The starting design is an antibody Fv set against an Xre/MbcA/ParS-like toxin-binding domain-containing antitoxin protein from Variovorax sp. Sphag1AA.

Target: MSSYLPPSHQILNAARDASGGDIARAMRWYRTEPIVALEFKTAERLVAEGRAGDVLRAMSFLEVGLGR

Starting design: VH: QVQLQESGPGLVKPSETLSLTCSISGVSISGLLWSWIRQSPGKGLEWIGYIYNSEIINYNPSLKSRLTISVDTSKNQFSLKITSVTAADTAVYYCASRLSLLPYPDEYWGQGTPVTVSS VL: EIVLTQSPATLSVSPGGRASLSCRASQSIGDLLSWYQQKPGQAPRLVIYGVSYRATDISPRFSGSRSGTDFNLTISRMQSGDFAVYFCQQTYSPHLTFGQGTKLEIK

Predicted complex (target, then binder):
């Protein structure tokens, strides 16, 4: 089912889930947070460049280093 | 709950090495972006550099040849060294962080530590 | 290097008034501009990011806007705690840069 979603929606859904269901927080991250491991580009910019797969792989680190 | 605190000598002689440590509590240093920023009289805020995921380091190009940022994961600390200091390095030094890939952009700053470069 | 030029250097506003602070980027940075507030003896505090998103616990009296490479921070109904120095910062480039600051002082 997720394969029918545009890449941006897949990424935003993952971000929303990681933020406890807060879509506004996920959208702010998507548009404003540079991803250091991905050339300091935002998820939005990377999706526009056809690199949504790189973003989804990077999001697998979401649980690492989060508070104790 | 997240807290950052800078520590190190407040007075450094010219040509010597400035050395600071940022101690972190309430979150693991791994997997996050950790920065040094300084503020000098008359120059405002100047980004020094950051380290991400204990691996990726980026330095301000104007200072790069004199900088080292490093991490001690066992102590949950990261550090800054600036070699060959001059009066131009006199500033308040801040460590700061932001959570990468988290859906909200909270920043955590230390209180700042003044460093004077003087004979 | 992306240069951020703030104006005016000092802005005087009466309590209850409205302040508008300007920041101009030397190149296109999209919406990747933040505003910080700094009170004497304190670390800078993030106020606005992504042009118009308020940081945690920031009053709706703070708002931001962009036109091309020109960015503005607006503070309505100025309160005593709003008089501070304000800096813009870009996060478009990994070489992070700040504007030189605007001092917002009581008229």
């Amino acid at each position: 089912m997720s394969s029918y979603l545009p890449p941006s929606h897949q990424i935003l859904n993952a971000a929303r889930d990681a933020s406890g269901g807060d879509i506004a927080r996920a959208m702010r991250w998507y548009r404003t947070e540079p991803i250091v491991a991905l050339e300091f580009k935002t998820a939005e910019r990377l999706v526009a460049e056809g690199r949504a797969g790189d973003v989804l792989r990077a999001m697998s680190f979401l649980e690492v280093g989060l508070g104790r | 709950q997240v807290q950052l605190q800078e520590s190190g000598p407040g007075l450094v002689k010219p040509s010597e090495t400035l050395s600071l440590t940022c101690s972190i509590s309430g979150v693991s240093i791994s997997g996050l972006l950790w920065s040094w920023i300084r503020q000098s009289p008359g120059k405002g805020l100047e980004w020094i550099g950051y380290i991400y995921n204990s691996e990726i380091i980026n330095y301000n190009p104007s200072l790069k040849s004199r900088l080292t940022i490093s991490v001690d994961t066992s102590k949950n600390q990261f550090s800054l060294k600036i070699t060959s200091v001059t009066a131009a390095d006199t500033a308040v030094y801040y460590c700061a962080s932001r959570l990468s890939l988290l859906p909200y952009p909270d920043e955590y700053w230390g209180q700042g530590t003044p460093v004077t470069v003087s004979s | 290097e992306i240069v951020l030029t703030q104006s005016p250097a000092t802005l005087s506003v009466s309590p209850g008034g409205r302040a508008s602070l300007s920041c101009r980027a030397s190149q296109s940075i999209g919406d990747l501009l933040s505003w910080y507030q700094q009170k004497p003896g304190q670390a800078p505090r993030l106020v606005i990011y992504g042009v118009s998103y308020r940081a945690t616990d920031i009053s709706p009296r703070f708002s931001g806007s962009r036109s091309g490479t020109d960015f503005n921070l607006t503070i309505s109904r100025m309160q005593s705690g709003d008089f501070a120095v304000y800096f813009c910062q870009q996060t478009y480039s990994p070489h992070l840069t700040f504007g030189q600051g605007t001092k917002l002082e009581i008229k």

Every structure here is computer-generated, and every effect on binding is predicted from those structures rather than measured. Residues are numbered sequentially along each chain, not by an antibody scheme.

The Fv straddles a target loop and the helices beside it. Heavy-chain Leu33, Tyr50, Tyr52 and Ile56, with light-chain Pro94 and Leu96, gather around the loop's Val36, Ala37 and Phe40. In CDR-H3, heavy-chain Arg98 forms a salt bridge with target Glu33, and Pro103 rests on target Ser19 and Arg25. Light-chain Tyr49 and Tyr53 lie over target Arg28 and Thr32, light-chain Asp31 pairs with target Arg31, and light-chain Tyr92 meets target Arg45.

Would heavy-chain Leu101 to Val, with light-chain Tyr53 to Thr, tighten or loosen the predicted grip? Loosen it. Leu101 only grazes target Glu33 and Leu62, but Tyr53 covers target Arg28 and Thr32 and hydrogen-bonds to target Arg31. Threonine is probably too short for that job, though the candidate cannot be placed reliably enough to tell.

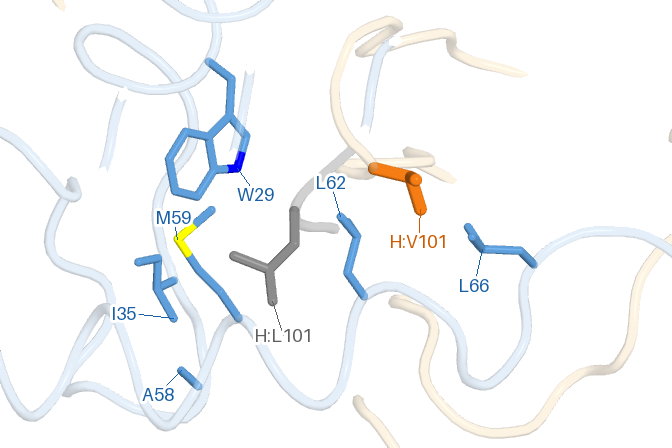
Heavy-chain Leu101 to Val, laid onto the earlier pose near target Trp29, Met59, Leu62 and Leu66, with the old side chain gray, the new one orange and target residues blue. In every panel, a dashed line is a polar contact in that particular model; the text goes by what most predictions agree on, which may be fewer bonds.

Would you keep or drop a candidate with heavy-chain Tyr50 to His and Tyr104 to Ser? Either way; predicted binding hardly shifts, and the start remains the running best. The smaller histidine ring holds target Phe40 but lets go of Val36. Serine gives up tyrosine's faint touch on target Arg25, so there was probably little to lose.

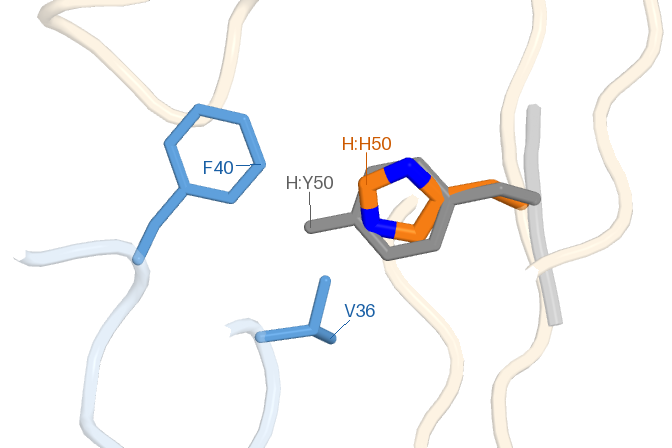
Heavy-chain Tyr50 to His, with target Val36 and Phe40.

Tighter or looser binding after heavy-chain Tyr104 to Asp and light-chain Thr91 to Met? Tighter, by prediction, and this becomes the running best. Aspartate settles against target Arg25 and forms salt bridges with both it and Arg28, a natural use for a negative charge. Methionine, longer and greasier than threonine, turns glancing contact with target Pro34 and Phe40 into real packing. Either or both could supply the gain.

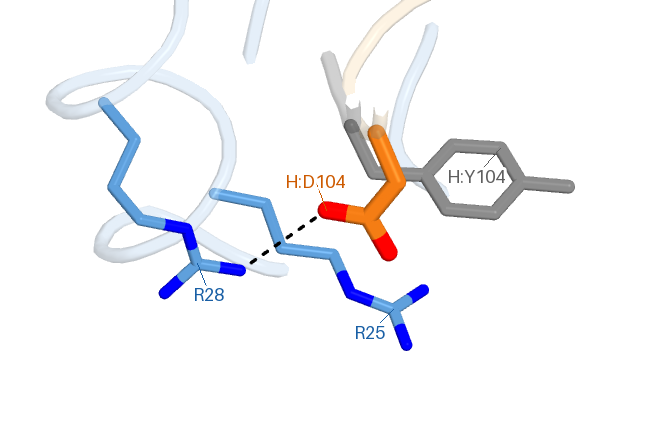
Heavy-chain Tyr104 to Asp, with target Arg25 and Arg28.

Do light-chain Tyr53 to Gln and Pro94 to Ser improve predicted binding? No, they make it much worse. The tyrosine lies across target Arg28 and Thr32, and the proline against target Phe40. The candidate finds no dependable pose, so we can only infer that flexible polar residues are poor substitutes for these rings.

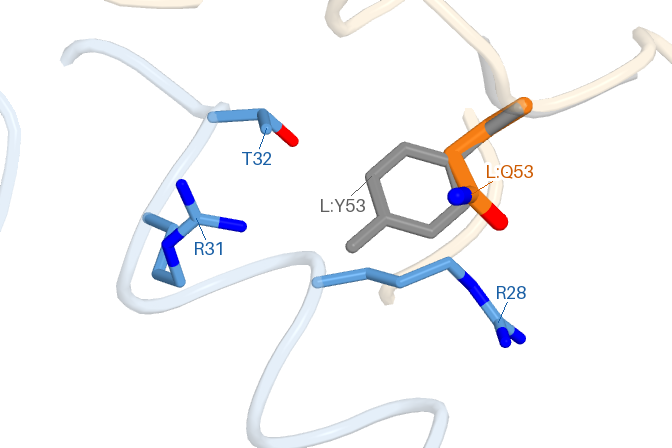
Light-chain Tyr53 to Gln, with target Arg28, Arg31 and Thr32.

Would heavy-chain Tyr50 to Ile and Asp104 to Gln strengthen or weaken the modelled hold? Weaken it greatly, leaving the pose uncertain. Glutamine lacks the charge that pairs with target Arg25 and Arg28, while isoleucine offers no flat face to target Val36 and Phe40. Histidine seemed acceptable at 50, so a ring may matter there.

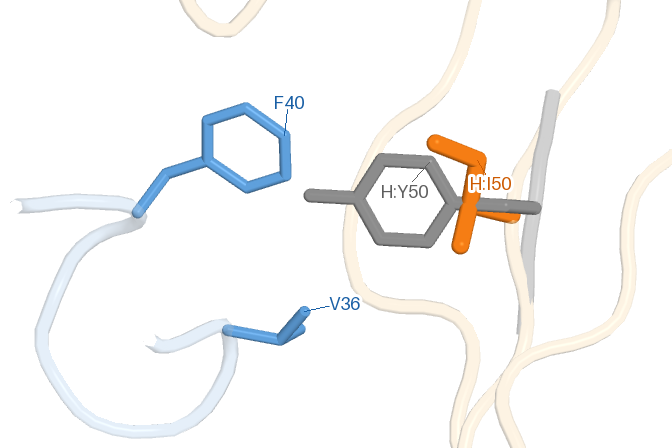
Heavy-chain Tyr50 to Ile, laid onto the earlier pose beside target Val36 and Phe40.

Keep or drop heavy-chain Asp104 to Tyr, combined with light-chain Tyr53 to Asn, Tyr92 to Glu and Leu96 to Phe? Drop it; predicted binding suffers badly. The aspartate's salt bridges are forfeited, the tyrosines at target Arg28 and Arg45 are removed, and a bulkier residue replaces the leucine beside target Phe40. With no trustworthy pose, the blame cannot be divided.

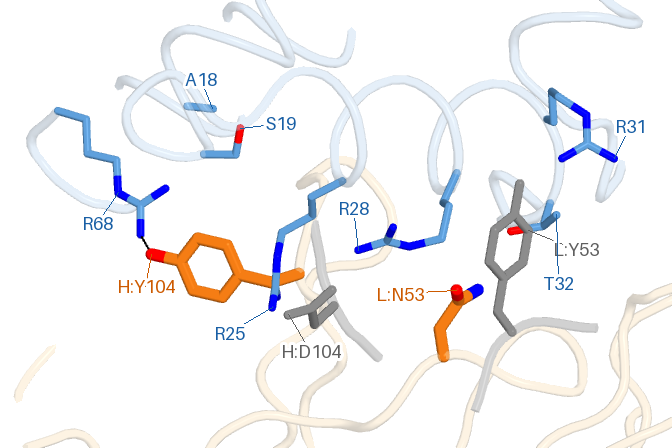
Heavy-chain Asp104 to Tyr and light-chain Tyr53 to Asn, with target Arg25, Arg28, Arg31 and Thr32.

Is binding tighter or looser with heavy-chain Ser100 to Val and Pro103 to Gly? Tighter in the model, so both mutations go forward. Valine presses against target Glu33, which serine only brushes. Glycine surrenders proline's packing against target Ser19 and Arg25, instead skimming those residues along with Arg28 and Trp29. Perhaps its flexibility lets CDR-H3 settle better, since lost packing alone would not explain a gain.

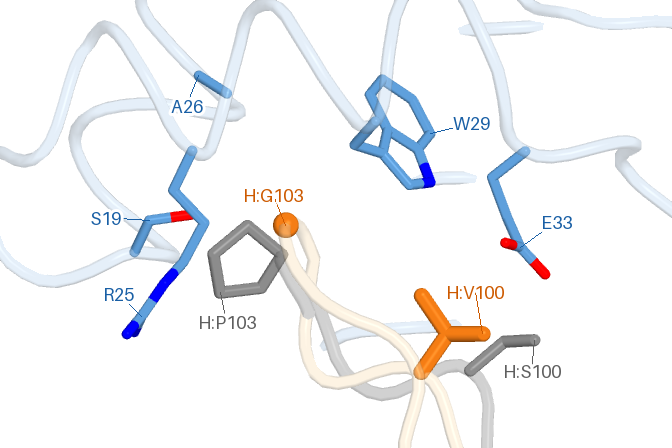
Heavy-chain Pro103 to Gly and Ser100 to Val, with target Ser19, Arg25, Trp29 and Glu33.

Does heavy-chain Leu101 to Phe, with light-chain Gly50 to Lys, help binding? No, the prediction is far worse. Leu101 now rests against target Leu66, and Gly50 sits just within reach of target Thr32. Both replacements add bulk, and lysine brings positive charge toward an arginine-rich helix. Crowding or repulsion is plausible, but the pose is too uncertain to show either.

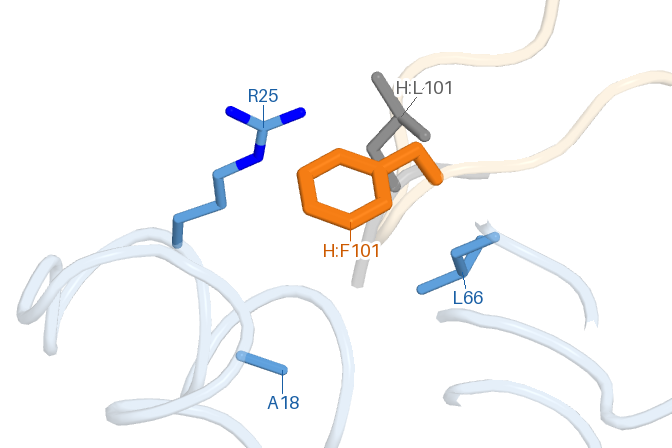
Heavy-chain Leu101 to Phe, with target Ala18, Arg25 and Leu66.

Would heavy-chain Gly103 to Thr and light-chain Pro94 to Val tighten or loosen the computed grip? Loosen it. Threonine makes firmer contact with target Arg25 than glycine does, and valine keeps proline's contact with target Phe40, so the contacts do not explain the decline. Both mutations change the backbone shapes a loop prefers, which may be the cost.

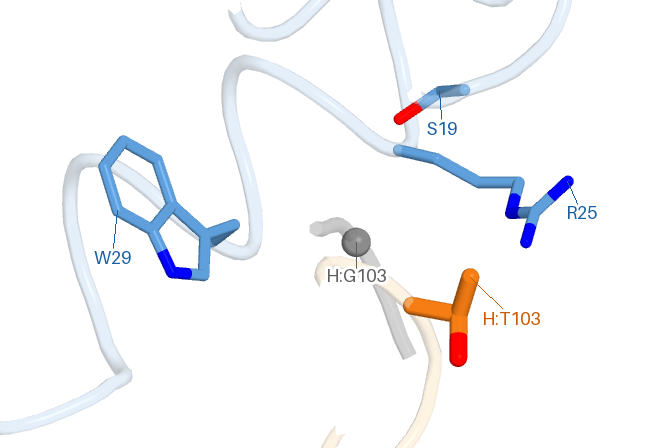
Heavy-chain Gly103 to Thr, with target Ser19, Arg25 and Trp29.

Would you keep heavy-chain Gly31 to Arg and Leu102 to Ile, together with light-chain Tyr49 to Phe and Ser93 to Asn? Keep them; predicted binding improves, and this is the new running best. Where Leu102 only skirts the target, isoleucine nestles among target Ala15, Ala18, Trp29 and Met59, a hydrophobic pocket that seems to suit its branching.

Heavy-chain Arg31 reaches the backbone of target Gly65 with a new hydrogen bond. Phe49 trades tyrosine's hydrogen bond to target Arg28 for packing, and Asn93, like serine, scarcely meets target Phe40. The filled pocket is an attractive explanation, but no candidate tests it alone.

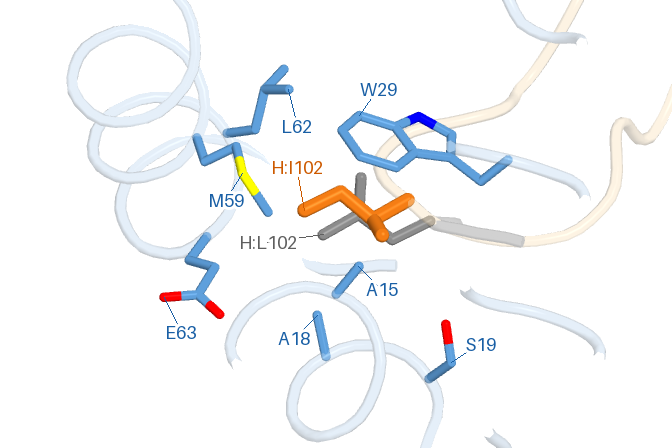
Heavy-chain Leu102 to Ile, with target Ala15, Ala18, Trp29, Met59 and Leu62.

Tighter or looser after heavy-chain Gly103 to Gln and light-chain Pro94 to Gly? Much looser, as modelled. Glutamine makes only fleeting contacts, while its heavy-chain neighbours Ile102 and Asp104 lose their packing with target Met59 and Arg25 respectively, suggesting a displaced loop. Glycine at 94 all but abandons target Phe40. A new hydrogen bond from light-chain Asn93 to target Arg45 does not make up the difference.

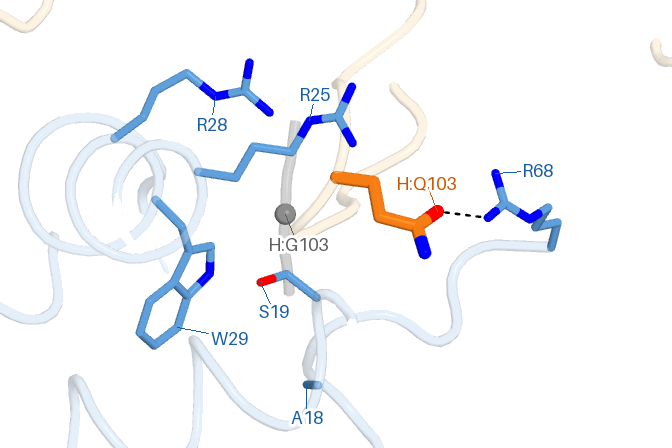
Heavy-chain Gly103 to Gln, with target Ala18, Arg25, Arg28 and Arg68.

Do heavy-chain Leu101 to Ala and light-chain Leu32 to Val improve binding? Yes, the prediction improves, and both join the running best. Alanine gives up contact with target Leu66 and Arg68 but retains the backbone hydrogen bond to target Trp29. Valine shifts the light-chain contact from target Thr32 and Thr42 to Pro34.

Elsewhere, heavy-chain Val100 gains target Val36, heavy-chain Pro105 gains target Glu33, and light-chain Tyr92 leans on target Arg45. Heavy-chain Tyr50 leaves Val36, and the light chain loses its polar links to target Arg31. Smaller side chains may let the whole Fv reseat.

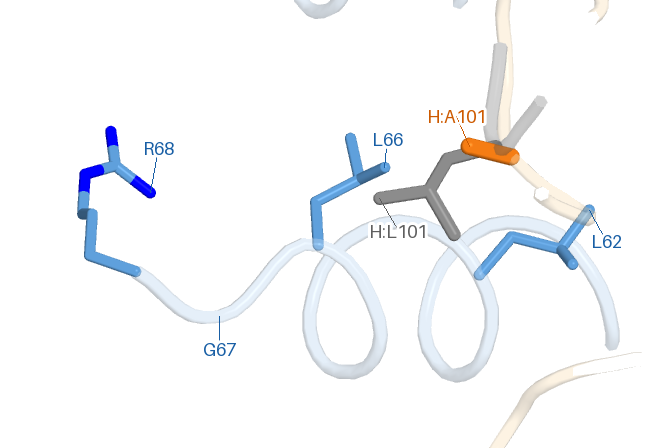
Heavy-chain Leu101 to Ala, with target Leu62, Leu66 and Arg68.

Would heavy-chain Arg31 to His and Tyr52 to His tighten or loosen the predicted grip? Neither, likely, so the running best stands. By now heavy-chain Arg31 merely brushes target Phe61, and histidine does as little at target Gly65. His52 preserves tyrosine's contact with target Val36. The light chain's links to target Arg31 return without a net benefit, hinting that they count for little.

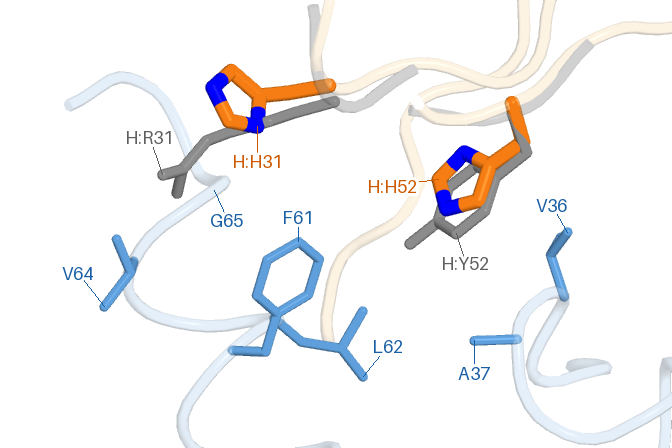
Heavy-chain Arg31 to His and Tyr52 to His, with target Val36, Phe61 and Gly65.

Keep or drop heavy-chain Ala101 to Leu, Gly103 to His and Pro105 to Arg, plus light-chain Phe49 to Trp? Drop them; computed binding falls sharply. Some contacts look appealing: histidine hydrogen-bonds to the backbone of target Ala18, arginine forms a salt bridge with target Glu33, and tryptophan stays on target Arg28. But position 101 loses its hydrogen bond to target Trp29, and heavy-chain Val100 and Asp104 lose packing with target Val36 and Arg25. The added bulk probably unseats CDR-H3.

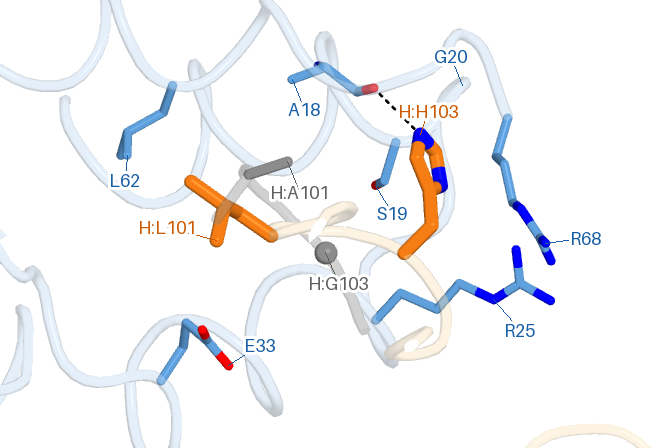
Heavy-chain Gly103 to His and Ala101 to Leu, with target Ala18, Ser19, Arg25 and Leu62.

Tighter or looser with heavy-chain Tyr50 to His and Ala101 to Pro, alongside light-chain Val32 to Ala and Met91 to Lys? Looser, the model suggests. Histidine again holds target Phe40. Proline reaches target Leu66, but the backbone hydrogen bond to target Trp29 disappears. Ala32 falls short of target Pro34, and charged Lys91 only grazes the nonpolar Pro34 and Phe40 that methionine covers, so that patch is likely left underfilled.

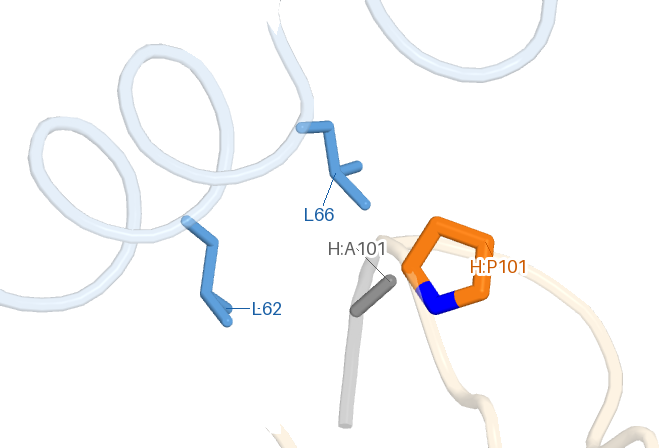
Heavy-chain Ala101 to Pro, with target Leu62 and Leu66.

Do heavy-chain Arg98 to Lys and light-chain Val32 to Ile improve predicted binding? No, they make it far worse, conservative though they look. Lysine keeps the charge but loses the salt bridge to target Glu33, perhaps lacking arginine's reach and forked tip. Isoleucine adds contact with target Thr32 and Thr42, yet heavy-chain Val100, Ala101 and Ile102 lose their holds on target Val36, Trp29 and Ala18 respectively. Gains at one spot can evidently accompany losses across a loop.

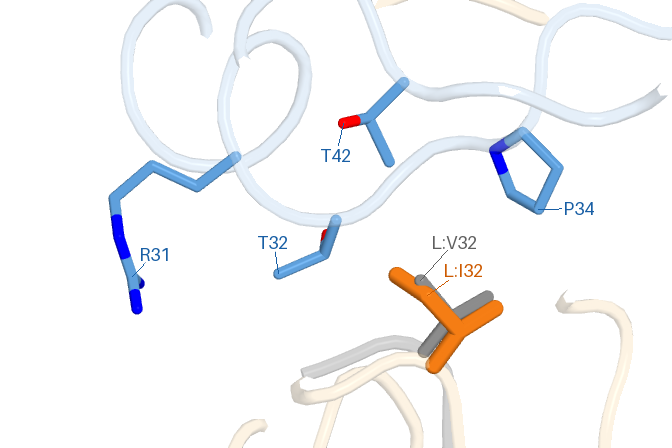
Light-chain Val32 to Ile, with target Thr32, Pro34 and Thr42.

Would light-chain Phe49 to Leu and Tyr92 to Asn tighten or loosen the expected grip? Loosen it. Leucine still lies against target Arg28, but the short asparagine cannot reproduce tyrosine's packing and hydrogen bond with target Arg45. Heavy-chain contacts with target Trp29, Val36 and Ala37 also slip, so the damage may extend beyond the lost ring.

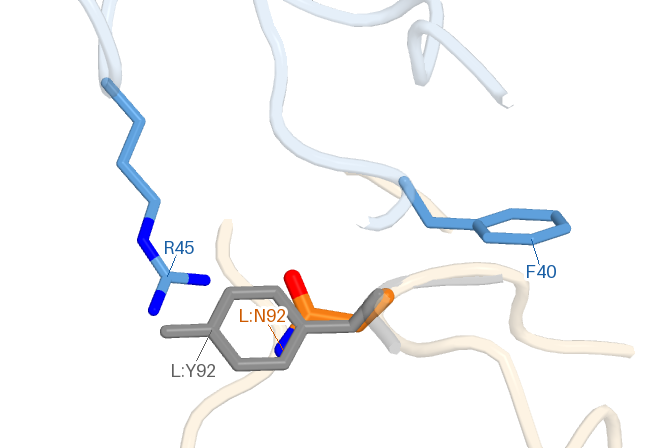
Light-chain Tyr92 to Asn, with target Phe40 and Arg45.

The best design overall is therefore the candidate that introduced heavy-chain Ala101 and light-chain Val32. It also carries heavy-chain Arg31, Val100, Ile102, Gly103 and Asp104, and light-chain Phe49, Met91 and Asn93. It is predicted to bind far better than the start, with a confidently modelled interface.

Final design: VH: QVQLQESGPGLVKPSETLSLTCSISGVSISRLLWSWIRQSPGKGLEWIGYIYNSEIINYNPSLKSRLTISVDTSKNQFSLKITSVTAADTAVYYCASRLVAIGDPDEYWGQGTPVTVSS VL: EIVLTQSPATLSVSPGGRASLSCRASQSIGDVLSWYQQKPGQAPRLVIFGVSYRATDISPRFSGSRSGTDFNLTISRMQSGDFAVYFCQQMYNPHLTFGQGTKLEIK

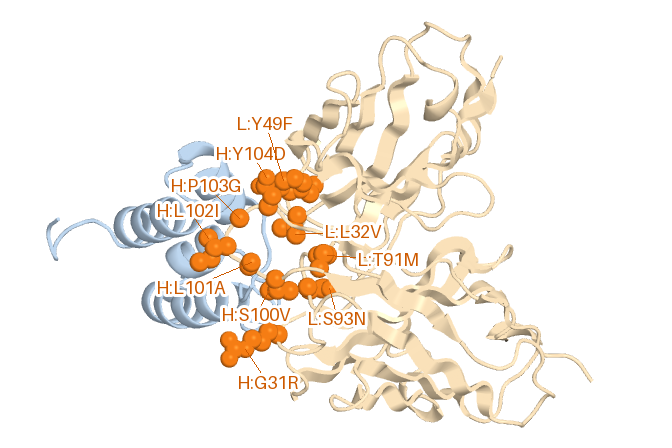
The whole final complex, with the target pale blue, the binder pale orange and side chains that differ from the start as orange spheres.

So what does this target want? Bearing in mind that mutations were always tested in groups, the predictions favor a CDR-H3 with complementary charges: heavy-chain Arg98 for target Glu33, and Asp104 for target Arg25 and Arg28. Between them, they favor heavy-chain Val100 against target Val36, a small Ala101 whose backbone bonds to target Trp29, Ile102 in the hydrophobic pocket between the helices, and glycine at 103.

Around target Pro34, Val36 and Phe40, they favor nonpolar cover from heavy-chain Leu33 and light-chain Val32, Met91, Pro94 and Leu96, with rings at heavy-chain 50 and 52. Target Arg28 is best met by aromatics at light-chain 49 and 53, and target Arg45 by light-chain Tyr92. The predictions argue against adding bulk at heavy-chain 101 or 103, replacing Arg98 or Asp104, putting charge at light-chain 91, and trading the light chain's contacting tyrosines for small polar residues.